The starting design was an 84-residue helical minibinder set against the strands and loops of single-stranded DNA-binding protein from Pseudomonadota.

Target sequence: MSLNEAKLIGHVGRDPETRYLPSGDAVVNFSVATTDKWRDKTTNEQREATEWHRVTAFGKLAEIIDKHVRKGTQVYVSGKIVTRKWTDQSGVEKYSTEIKADTLQMLGGKPAGAEDGESYSRTKPADQPAPSSLAAMDDDIPF

Starting design: SHEGLRKAEEAAREIIKYMENNGIGPNDEEGKRKLVALYERLMTELGVSKKLLREYADPFLFVLFNATEDDMIKMMKDLYLKAQ

Modelled complex:
Amino acid sequence: MSLNEAKLIGHVGRDPETRYLPSGDAVVNFSVATTDKWRDKTTNEQREATEWHRVTAFGKLAEIIDKHVRKGTQVYVSGKIVTRKWTDQSGVEKYSTEIKADTLQMLGGKPAGAEDGESYSRTKPADQPAPSSLAAMDDDIPF
Amino acid sequence: SHEGLRKAEEAAREIIKYMENNGIGPNDEEGKRKLVALYERLMTELGVSKKLLREYADPFLFVLFNATEDDMIKMMKDLYLKAQ
Repeated sequence: MSLNEAKLIGHVGRDPETRYLPSGDAVVNFSVATTDKWRDKTTNEQREATEWHRVTAFGKLAEIIDKHVRKGTQVYVSGKIVTRKWTDQSGVEKYSTEIKADTLQMLGGKPAGAEDGESYSRTKPADQPAPSSLAAMDDDIPF
Repeated sequence: SHEGLRKAEEAAREIIKYMENNGIGPNDEEGKRKLVALYERLMTELGVSKKLLREYADPFLFVLFNATEDDMIKMMKDLYLKAQ
């Protein structure tokens, strides 16, 4: 027996794209940004690095994602690591690592500007805009 | 038919082998056109209409680059059955 599992908490980079297969099942693709922060011991400066994760989901989970997940949504994702090998036009072998999601849970409030007439709360989604860097990241997503 | 389903599975494997042998990645637009052309040729030989194949060309590429060989095999079989 072996184990293949990845778990992520991060922010969705673009609205998910949904396609329907001949079976009628939905499939979706989206990206999740995770950011590590640390202090550089040499310069004593705070540093950060963002990693982009490609996520694919099928079936009922894909339908839930299509309906509720948008750019900037914070999500928990658990799934299987899938790697494909391919060779670019220069003859260099490349690897694409992706996550086939088994579960997803939305965290935090709704994306900015989501609903009218929402009952009031201290966590009103319209007052929690996506981070500026995330909102501008469409051009920086590598896939 | 059982023969049709077997040939749909063979088509999926042939397409994946073609992609790997020719080093076609997700950013290779010319390679993607060749993959779609192969997909259309193989499935047309199984009696799937060109209209249906064009409808699913984008999902085909999506599964080819983002999912497993088993997912591609299933897709090709389902496409063949849908055409019956």

Every structure and outcome described here was computed, and none was measured.

The binder sat mainly on its third and fourth helices. Its Y56, V63, M75, L79 and K82 gathered around the target's L21 and P22, while its F62 lay across the strands at target R19, V27, V28, N29 and T56. Salt bridges joined binder D58 to target R19 and binder D71 to target K100. Each round mutated the best binder so far, called the template, and was compared with it.

Round 1 made Y56S in helix 3, where the tyrosine had rested against target L21 and P22. Incorporating it was predicted to reduce affinity sharply. No reliable pose emerged, probably because serine was too small and polar to cover that hydrophobic patch. The template kept Y56.

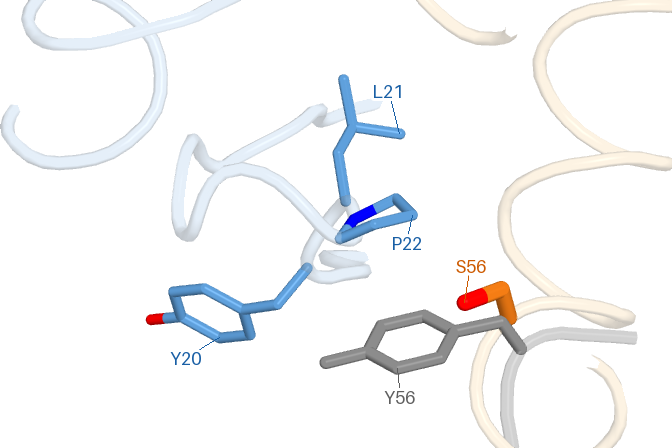
Y56S beside target Y20, L21 and P22, with the old side chain gray, the new one orange and target residues blue. These views use one predicted model apiece and draw its polar contacts as dashes; the text goes by what most predictions agree on, which may be fewer bonds.

Round 2 combined N66Y, D71T and L79Y. N66 had hydrogen-bonded to target R54, D71 had paired with target K100, and L79 had touched target P22. Together, the mutations appeared to disfavor modelled binding strongly and were dropped. The variant could not be placed with confidence, and no single change could be blamed.

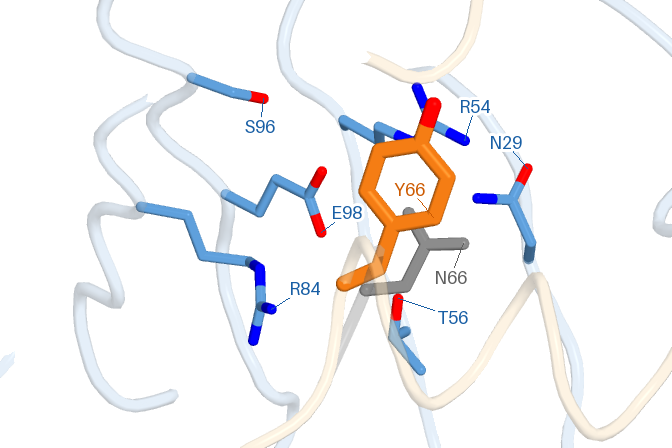
N66Y laid onto the template's pose, near target N29, R54, T56 and R84.

Round 3 made P26M, replacing a loop proline that lay against target W86. Set against the template, this variant was predicted to be a far stronger binder, and it became the new template. The methionine only grazed target R54, so the contacts did not explain the gain. Removing the rigid proline may have let the loop settle differently.

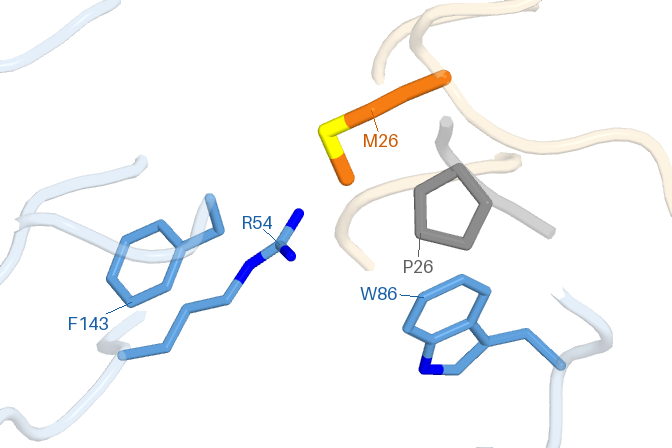
P26M with target R54, W86 and F143.

Round 4 brought F65R, T68F and L79F. The backbone of F65 had hydrogen-bonded to target R54 and R84, while T68 touched target V82 and L79 target P22. Predicted binding was far weaker than the template's, and the set was discarded. With no dependable pose, the effects of added charge and added bulk could not be separated.

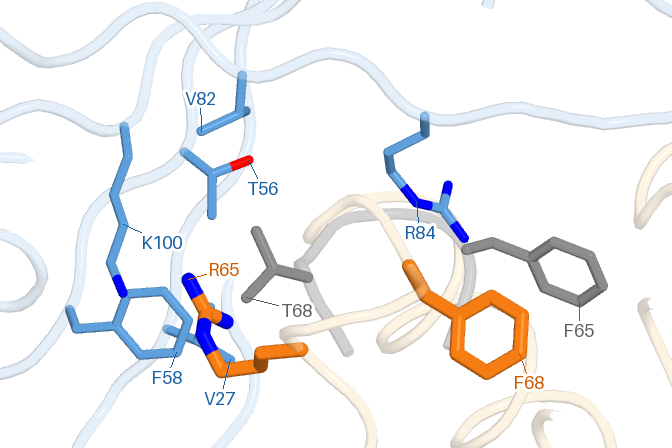
F65R and T68F laid onto the template's pose, near target F58, V82, R84 and K100.

Round 5 made D71I in helix 4, where the aspartate had touched target F58 and formed a salt bridge with target K100. The mutation was expected to boost affinity and was carried forward. I71 packed against target L21 and F58, and binder D70 took over the bridge. Target L21 also gained binder K74 as a neighbor while losing binder Y56 and V63. A nonpolar side chain probably suited this greasy spot, especially with another acid available for the lysine.

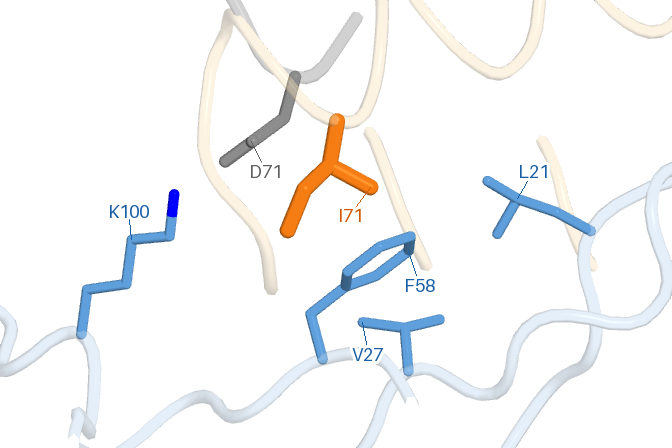
D71I among target L21, V27, F58 and K100.

Round 6 made L64D in helix 3, where the leucine's backbone had hydrogen-bonded to target R84. On its own, the mutation appeared to disfavor computed binding heavily, so L64 stayed. No trustworthy pose was found. An acid near an arginine can look attractive, but aspartate favors helices less than leucine and may have disturbed the local fold.

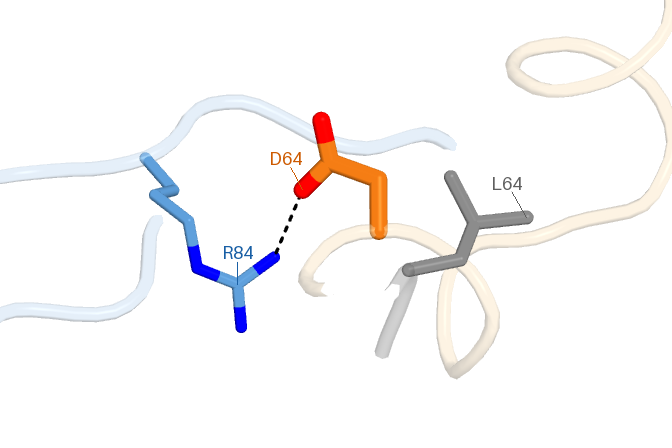
L64D beside target R84.

Round 7 combined N27D, A67F and K82I. Loop residue N27 had no lasting target contact, the backbone of loop residue A67 bonded to target R84, and K82 in helix 4 brushed target P22. The variant was modelled as a stronger binder and became the template. F67 spread over target V27, V28 and T56, I82 settled against target P22, and D27 still lacked a steady partner. Added hydrophobic coverage was a plausible cause, though no mutation was tested alone.

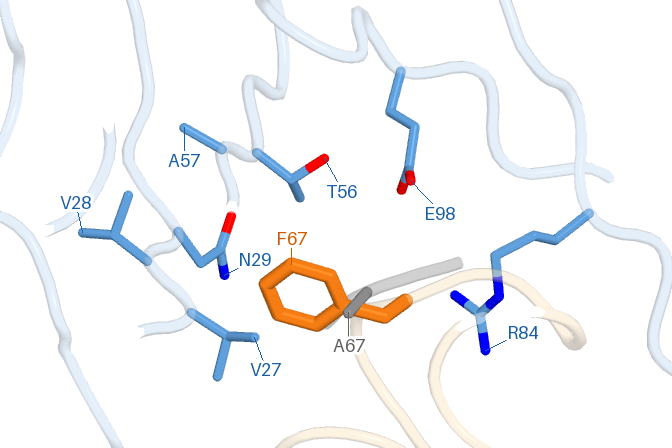
A67F with target V27, V28, N29 and T56.

Round 8 made Y56M, F62E and N66T in helix 3. Y56 had touched target P22, F62 had covered target E17, R19, V27 and N29, and N66 had hydrogen-bonded to target N29. Computed binding fell far below that of the template, which stood. M56 still met target P22 and T66 touched target N29. E62 paired with target R19 but lay near the like charge of target E17, and binder D58 lost its bridge. Repulsion and lost ring packing may both have contributed.

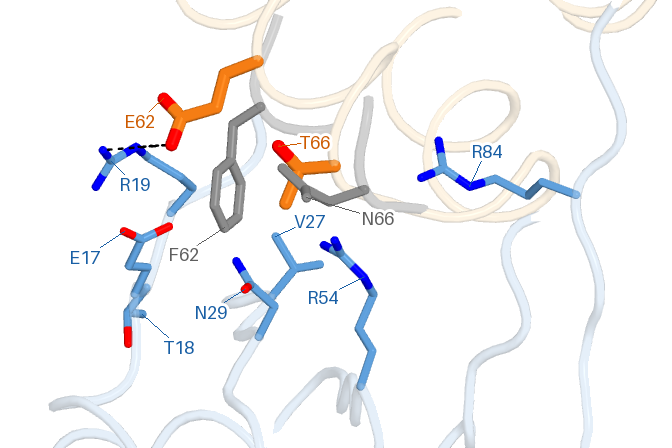
F62E and N66T near target E17, R19, V27 and N29.

Round 9 made F65L in helix 3, at a residue whose backbone bonded to target R84. Incorporating it was predicted to leave affinity about the same, and the template kept F65. Leucine preserved the bond, which suggested that the main chain mattered more here than the ring.

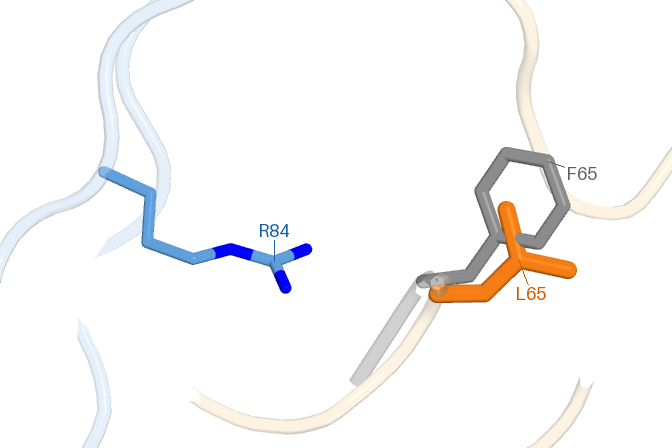
F65L beside target R84.

Round 10 combined Y56F, D58T and L64M. Y56 had touched target P22, D58 had paired with target R19, and L64 had skimmed target R84. As a group, they appeared to disfavor predicted binding and were not kept. F56 reached target L21 and P22, and M64 remained marginal, while T58 touched target R19 without a charge to offer. The lost salt bridge was a reasonable suspect, though not an isolated one.

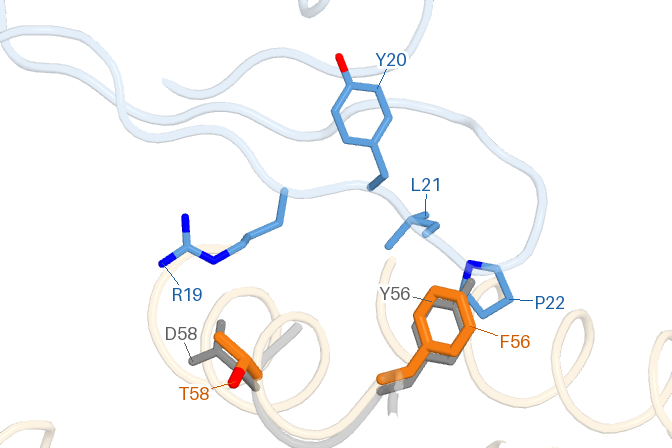
Y56F and D58T with target R19, Y20, L21 and P22.

Round 11 made F62R, replacing the ring that covered target E17, R19, V27 and N29. Against the template, this was a much weaker predicted binder, so F62 stayed. R62 packed only against the like-charged target R19, and the bridge from binder D58 disappeared. With round 8, this suggested that a patch bearing both charges suited a neutral ring better than either charge.

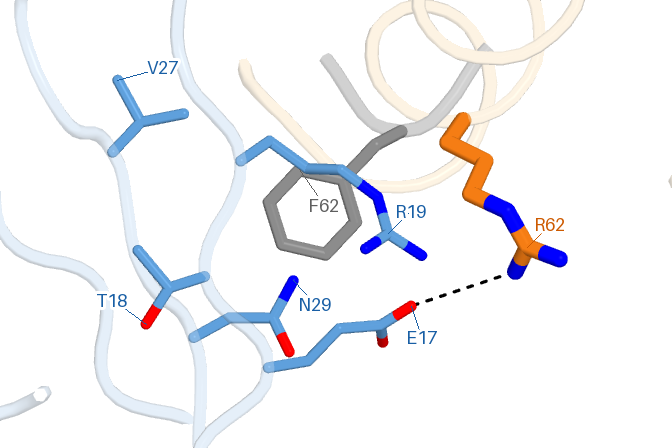
F62R among target E17, R19, V27 and N29.

Round 12 made D78I in helix 4, where the aspartate had lain against target P22 and S23 and hydrogen-bonded to the serine. Expected binding was far weaker than the template's, and D78 was retained. The variant had no convincing pose. Unlike position 71, this site probably needed a polar group, since an isoleucine side chain cannot hydrogen-bond.

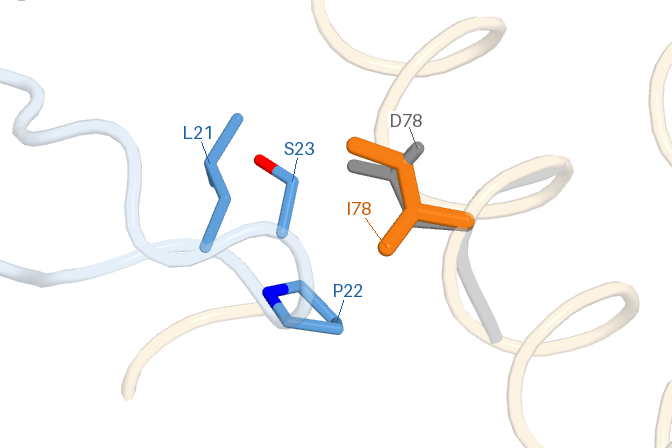
D78I laid onto the template's pose, beside target L21, P22 and S23.

Round 13 brought G23L, I24G and N66T. Binder loop residues G23 and I24 had lightly touched the target around T87, and N66 had bonded to target N29. The set was predicted to leave affinity essentially unaltered and was not adopted. The loop contacts stayed faint, and T66 met target T56. Binder I16 and E20 engaged target R84, while binder F65 lost its bond and F67 some packing, so gains may have offset losses.

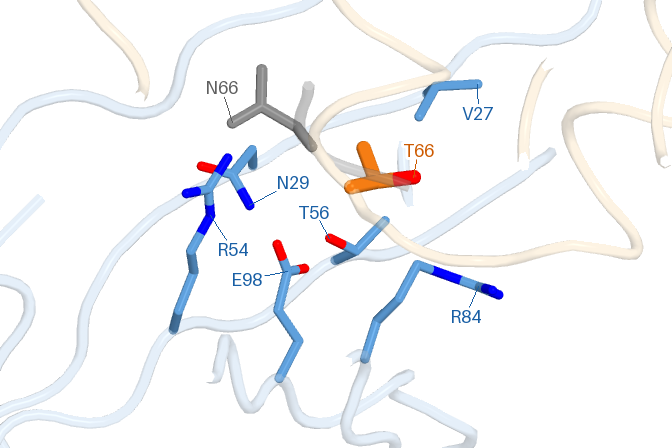
N66T near target N29, R54, T56 and R84.

Round 14 made F67H, where the phenylalanine had covered target V27, V28 and T56. Taken alone, it appeared neutral for modelled binding, and F67 remained. Histidine kept contact with target V27 and T56 and hydrogen-bonded to target N29, so another flat ring could apparently serve.

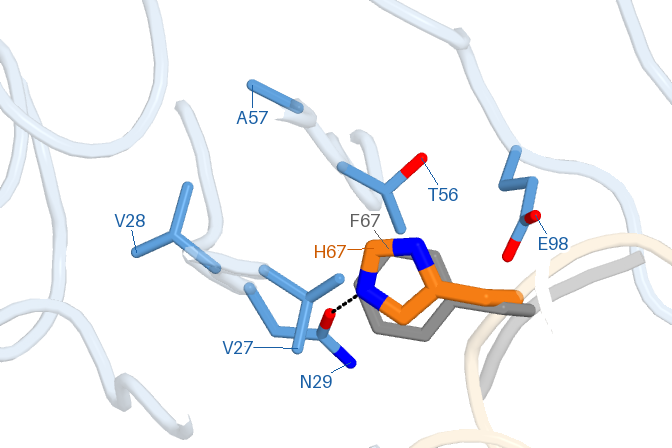
F67H with target V27, V28, N29 and T56.

Round 15 made F67I, replacing the same ring over target V27, V28 and T56. This variant was computed to be a weaker binder than the template and was set aside. I67 touched target V27 and T56 and made a backbone bond to target R84, but binder N66 and D78 lost their hydrogen bonds. A branched side chain may have fitted the strands less well than a ring.

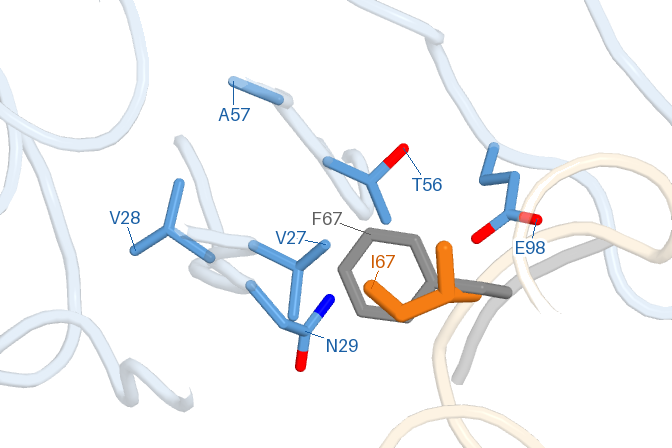
F67I with target V27, V28, N29 and T56.

Round 16 made F67V at that same contact with target V27, V28 and T56. Predicted binding was weaker than the template's, and F67 was kept. Valine made only glancing contact with target V27 and R84, probably lacking the reach to cover the surface.

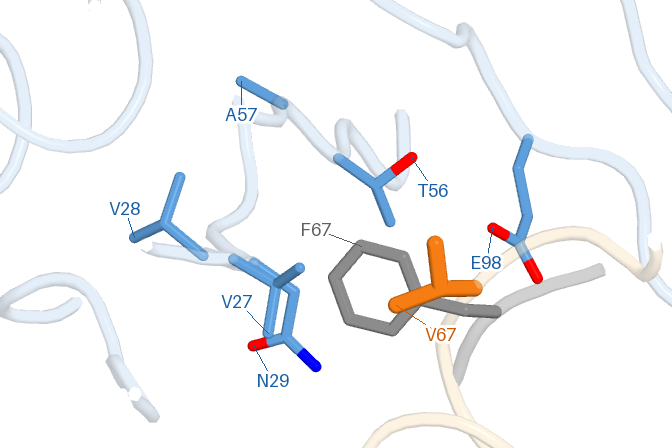
F67V with target V27, V28, N29 and T56.

The best design overall was the template from round 7, carrying P26M, N27D, A67F, D71I and K82I. It ranked far above the start, with a confidently predicted interface.

Final design: SHEGLRKAEEAAREIIKYMENNGIGMDDEEGKRKLVALYERLMTELGVSKKLLREYADPFLFVLFNFTEDIMIKMMKDLYLIAQ

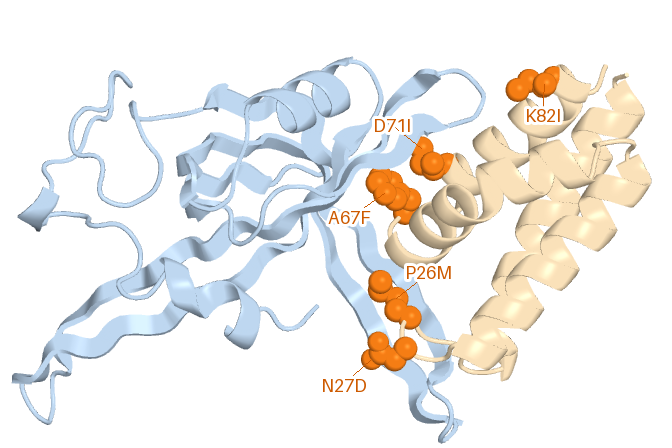
The whole final complex, with the target pale blue, the binder pale orange and side chains that differ from the start as orange spheres.

For this target, the predictions favored flat rings over the strands around its V27: phenylalanine at binder position 62, and phenylalanine or histidine at 67. They favored largely nonpolar cover for target L21, P22 and F58, supplied by binder Y56, I71, M75, L79 and I82, although only positions 56 and 71 were tested singly. Methionine was preferred to proline at binder position 26, for reasons the contacts left open.

The favored design also kept well-placed polar groups, with binder D58 facing target R19, D70 facing target K100 and D78 facing target S23. Binder position 65 offered its backbone to target R84 as either phenylalanine or leucine. On the binder, the predictions argued against a charge at 62, serine at 56, aspartate at 64, isoleucine or valine at 67, and trading the hydrogen bond at 78 for hydrophobic bulk.